# Designing a minibinder for a YpoC-like protein

The target is a YpoC-like domain-containing protein from Salirhabdus.

Target sequence: MFKEVKAYIDDWKSHESELAECFRNKQLQYSEKEMIRQIKQFKTALYFCNEINPKENLKPSDVSEMEYRPVNILERLSFMEERPNHYHSFIQLRECFHELEKIYARAKVMKQRKGI

Starting binder: VREVIRAMLRQGPSASIQEQFDLADYLHEEGEDEPIVDEIFKAIIKRRDPNVSSRERARLWARIRELLEEILRQN

All structures and binding outcomes here are computed predictions, with no measurements behind them.

## 1. F41→Y/I45→V

Does F41→Y/I45→V in the binder reduce binding to the target?

Prediction: Yes, it reduces it sharply. In the starting binder, our first parent, helix 3 sets F41 against target Y87, H88 and I91, and I45 against target Q92. The mutant has no reliable pose, perhaps because of the added hydroxyl, the shorter valine or both.

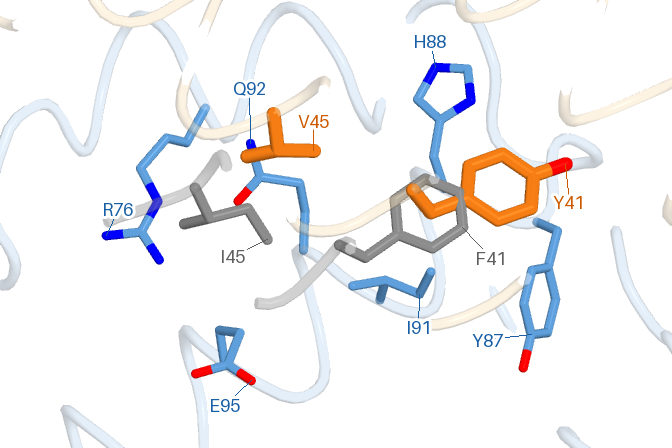
F41→Y/I45→V near target Y87, H88, I91 and Q92, with old side chains gray, new ones orange and target residues blue. These views use one predicted model apiece and draw its polar contacts as dashes; the description keeps to bonds found in a majority of the models.

## 2. D38→R/K42→H

Does D38→R/K42→H make this a weaker binder?

Prediction: Yes, far weaker. On helix 3, D38 hydrogen-bonds to target Y87 and forms a salt bridge with target R94, while K42 rests against target E95. The mutant cannot be placed with confidence. Arginine may repel R94, and histidine may suit acidic E95 less than lysine does.

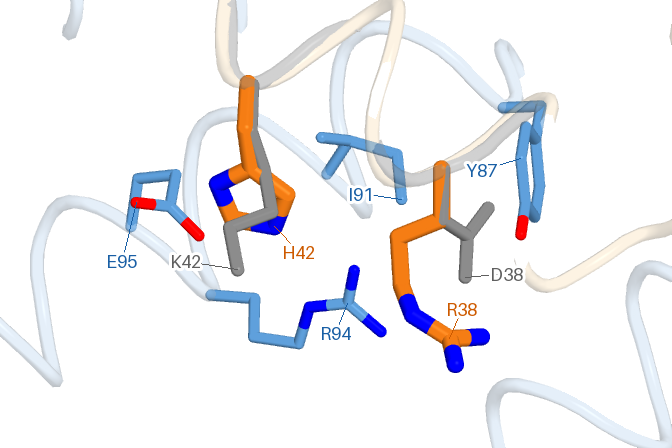
D38→R/K42→H laid onto the parent's pose, near target Y87, R94 and E95.

## 3. K42→G/P50→H

Does K42→G/P50→H compromise recognition of the target?

Prediction: Yes, severely. Glycine removes the side chain that meets target E95, while histidine replaces a loop proline that only grazes target N72. No convincing pose emerges, and either substitution might loosen the backbone.

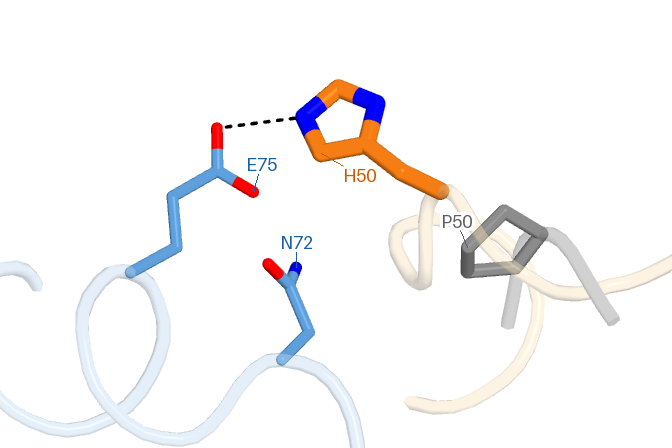
P50→H near target N72 and E75.

## 4. H28→Y

Does H28→Y reduce binding to the target?

Prediction: No, it increases it. Both rings lie against target Y87 from helix 2, but the larger tyrosine may fit more snugly. Hydrogen bonds also appear from binder D25 to target H88 and from binder E34 to target Y87. This mutant becomes the parent.

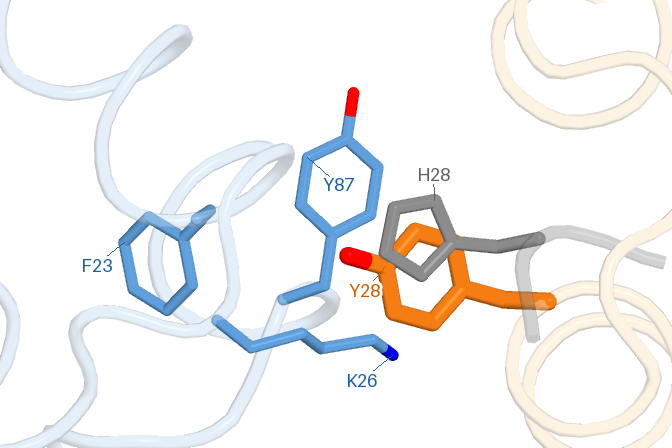
H28→Y near target F23, K26 and Y87.

## 5. R48→N/D49→W

Does R48→N/D49→W make the binder weaker?

Prediction: Yes, weaker. At the end of helix 3, asparagine gives up R48's salt bridge to target E75. In the adjoining loop, tryptophan keeps D49's contact with target V71 and reaches target R76. The added packing apparently cannot repay the lost charge pair.

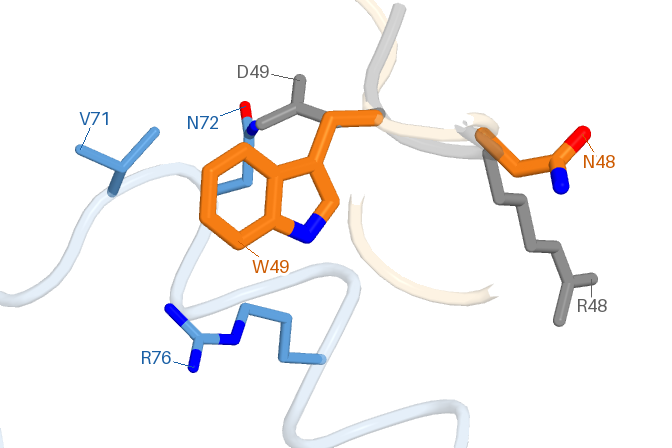
R48→N/D49→W near target V71, N72 and R76, with the parent laid onto the new pose.

## 6. E34→Y/I45→V

Does E34→Y/I45→V compromise recognition?

Prediction: Yes, badly. On helix 3, E34 pairs with target R24 and hydrogen-bonds to target Y87, while I45 contacts target Q92 and E95. The mutant's placement is uncertain, and either lost charge or lost bulk could be responsible.

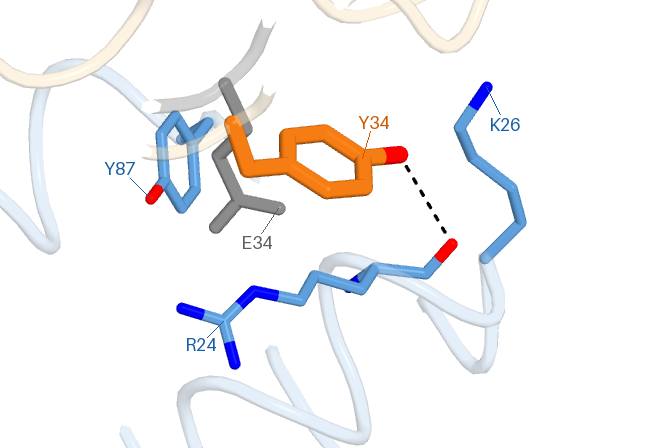
E34→Y near target R24, K26 and Y87.

## 7. F21→Y/E32→Q

Does F21→Y/E32→Q reduce binding?

Prediction: No, it increases it. On helix 2, Y21 keeps the ring contact with target H88 and adds a hydrogen bond to target Q92. Loop residue 32 makes no lasting target contact in either form, so tyrosine seems the likelier contributor, though neither is tested alone. Both carry forward.

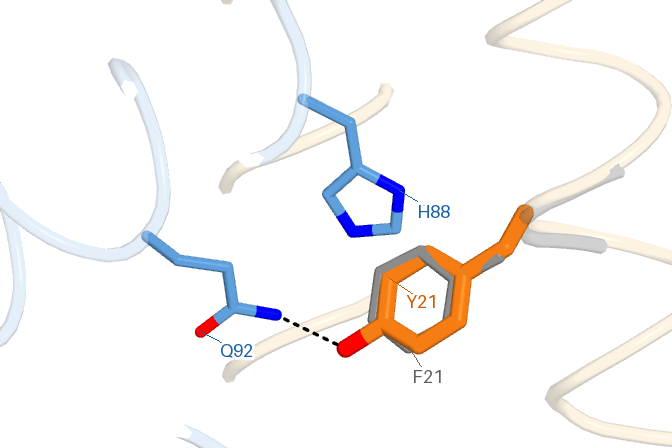
F21→Y near target H88 and Q92.

## 8. E30→H

Does E30→H make this a weaker binder?

Prediction: Yes, much weaker. E30, on helix 2, has no stable contact with the target, yet the mutant lacks a dependable pose. The contacts do not explain this result.

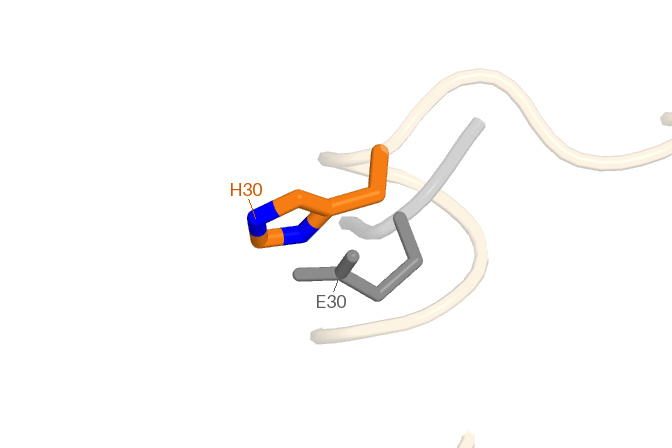
E30→H, with no target residue close enough to draw.

## 9. Y21→N/F41→N

Does Y21→N/F41→N compromise recognition of the target?

Prediction: Yes, greatly. Both asparagines hydrogen-bond to target H88, and N41 still touches target I91. However, Y21's bond to target Q92 disappears, and binder I45 leaves target E95. Small amides seem a poor replacement for this pair of rings, despite the new hydrogen bonds.

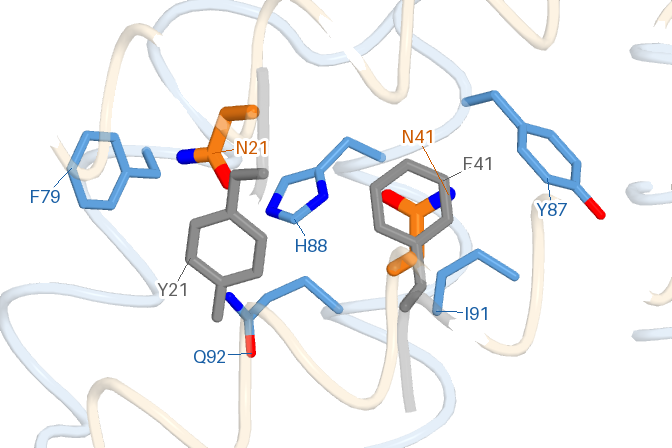
Y21→N/F41→N near target H88, I91 and Q92.

## 10. Y28→F/F41→G

Does Y28→F/F41→G reduce binding?

Prediction: No, it increases it. F28 extends its packing beyond target Y87 to F23 and R24, while G41 only brushes target H88 and I91. Binder Y21 switches its hydrogen bond from target Q92 to E75 and gains contact with target F79. Removing the ring at 41 may let helix 2 settle differently. Both substitutions join the parent.

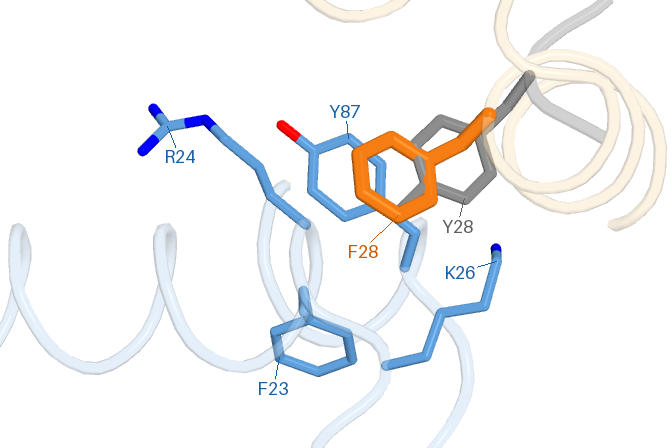
Y28→F near target F23, R24 and Y87.

## 11. G41→F/K46→R

Does G41→F/K46→R make the binder weaker?

Prediction: Yes, far weaker. The restored ring meets target Y87, H88 and I91, but binder Y21 loses its bond to target E75, and binder D25 shifts from target H86 and Y87 to H88. Position 46, on helix 3, engages the target in neither form. Bulk at 41 may displace better contacts.

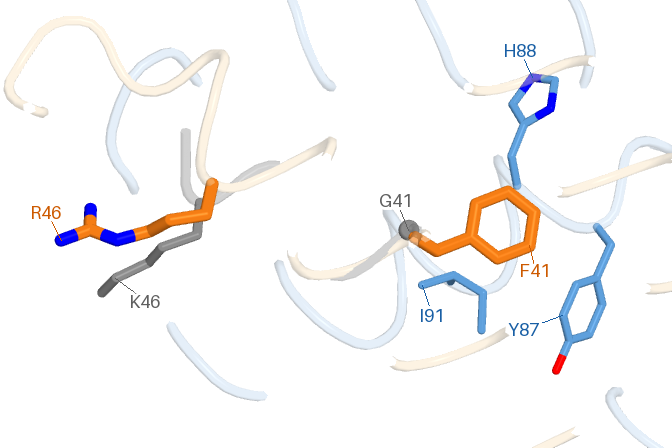
G41→F/K46→R near target Y87, H88 and I91.

## 12. V37→I/D49→N

Does V37→I/D49→N compromise recognition?

Prediction: No, recognition improves. Helix 3 residue 37 still meets target Y87, and loop residue 49 still meets target V71, though binder E34 loses its bond to Y87. Isoleucine may fill space better, and neutral asparagine may better suit a nonpolar neighbor, but the contacts show no clear cause. Both are kept.

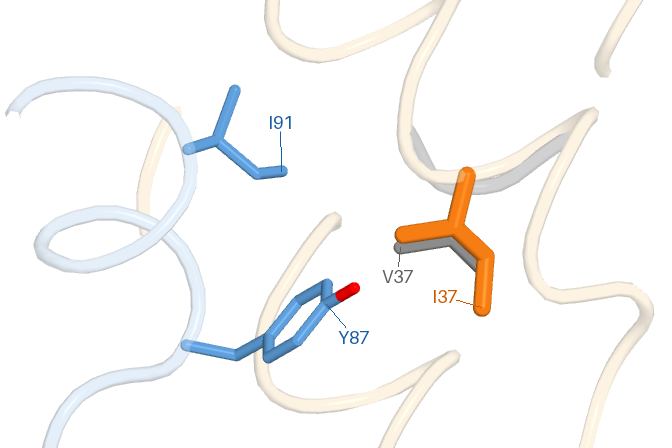
V37→I near target Y87 and I91.

## 13. F28→Y

Does F28→Y reduce binding to the target?

Prediction: Yes, it reduces it. Tyrosine stays against target F23 and Y87 but trades packing on target R24 for a hydrogen bond to its backbone. Binder D22 also loses its bond to target H86. In this parent, accommodating the hydroxyl seems to cost more than it returns.

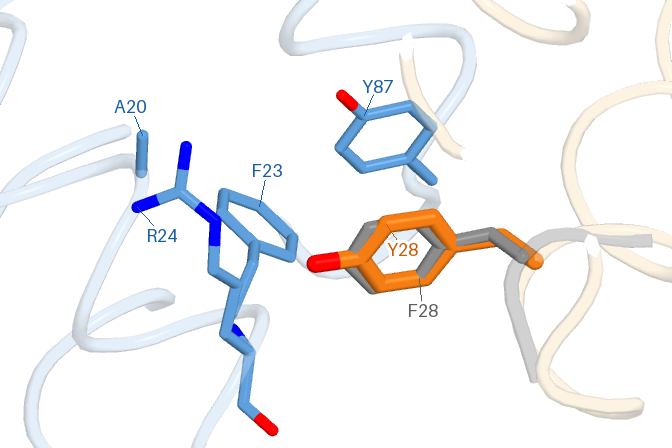
F28→Y near target F23, R24 and Y87.

## 14. Q11→L/V52→I

Does Q11→L/V52→I make this a weaker binder?

Prediction: No, binding is about the same. Position 11 in helix 1 and position 52 in a loop make no persistent target contact before or after, which fits the outcome. The parent stays.

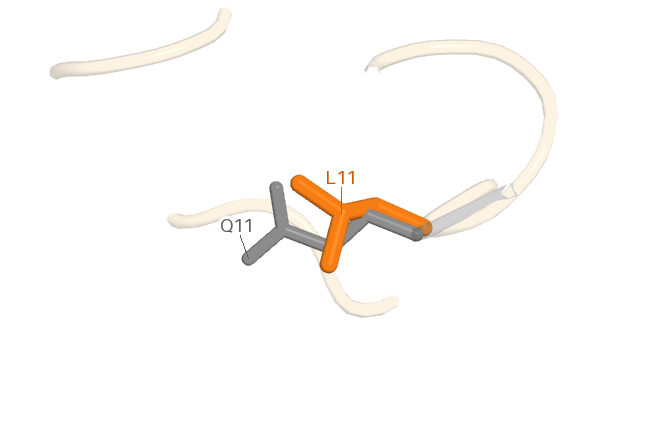
Q11→L, with no target residue close enough to draw.

## 15. F28→Y/G41→F

Does F28→Y/G41→F compromise recognition?

Prediction: Yes, severely. F41 presses against target H88 and I91, while residue 28 keeps only target Y87. Binder D22 loses its bond to target H86, and binder D25 and I37 lose contacts with Y87. The drop exceeds that of F28→Y alone, implicating the ring at 41.

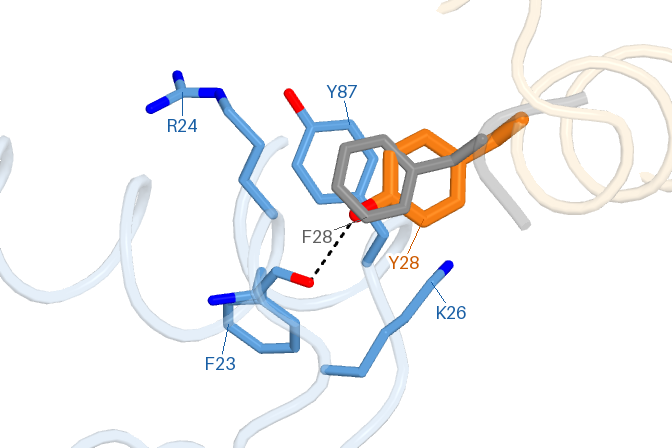
F28→Y near target F23, R24 and Y87.

## 16. G41→F/A58→L

Does G41→F/A58→L reduce binding?

Prediction: Yes, it reduces it. F41 gains packing against target Y87, H88 and I91, but binder D22 and I37 lose their contacts with target H86 and Y87, respectively. Helix 4 residue 58 stays out of the interface, so crowding at 41 is again the likelier cause.

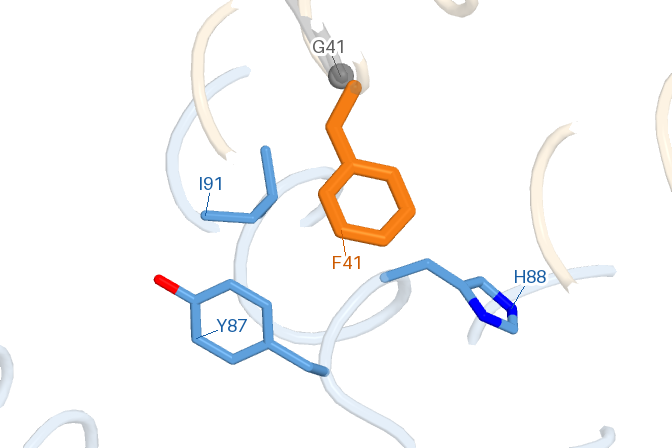
G41→F near target Y87, H88 and I91.

## What does this target want from a binder?

The best design is mutant 12, predicted to bind far better than the start, with a confidently modelled interface. It carries F21→Y/H28→F/E32→Q/V37→I/F41→G/D49→N.

Final binder: VREVIRAMLRQGPSASIQEQYDLADYLFEEGQDEPIIDEIGKAIIKRRNPNVSSRERARLWARIRELLEEILRQN

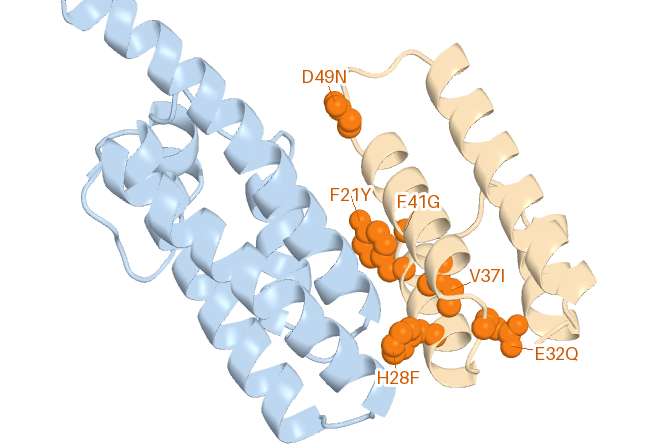
The final complex, with the target pale blue, the binder pale orange and side chains that differ from the start as orange spheres.

The predictions favor aromatic rings on binder helix 2: tyrosine at 21 against target F79 and H88, and phenylalanine at 28 against target F23, R24 and Y87. On helix 3, they favor isoleucine at 37 beside target Y87 and at 45 beside target H88, I91, Q92 and E95, with glycine leaving room at 41.

Polar and charged residues complete the modelled interface. Binder D22 and D25 hydrogen-bond to target H86 and the Y87 backbone. Binder E29, E34, D38 and R48 pair with target K26, R24, R94 and E75, respectively, and binder K42 lies against target E95. Most of these preferences rest on paired substitutions or on contacts alone.

The predictions argue against removing or reversing those charges, placing asparagines at both 21 and 41, or restoring the hydroxyl at 28 or the ring at 41. They also disfavor histidine at 30, so a position without target contacts is not always free to change.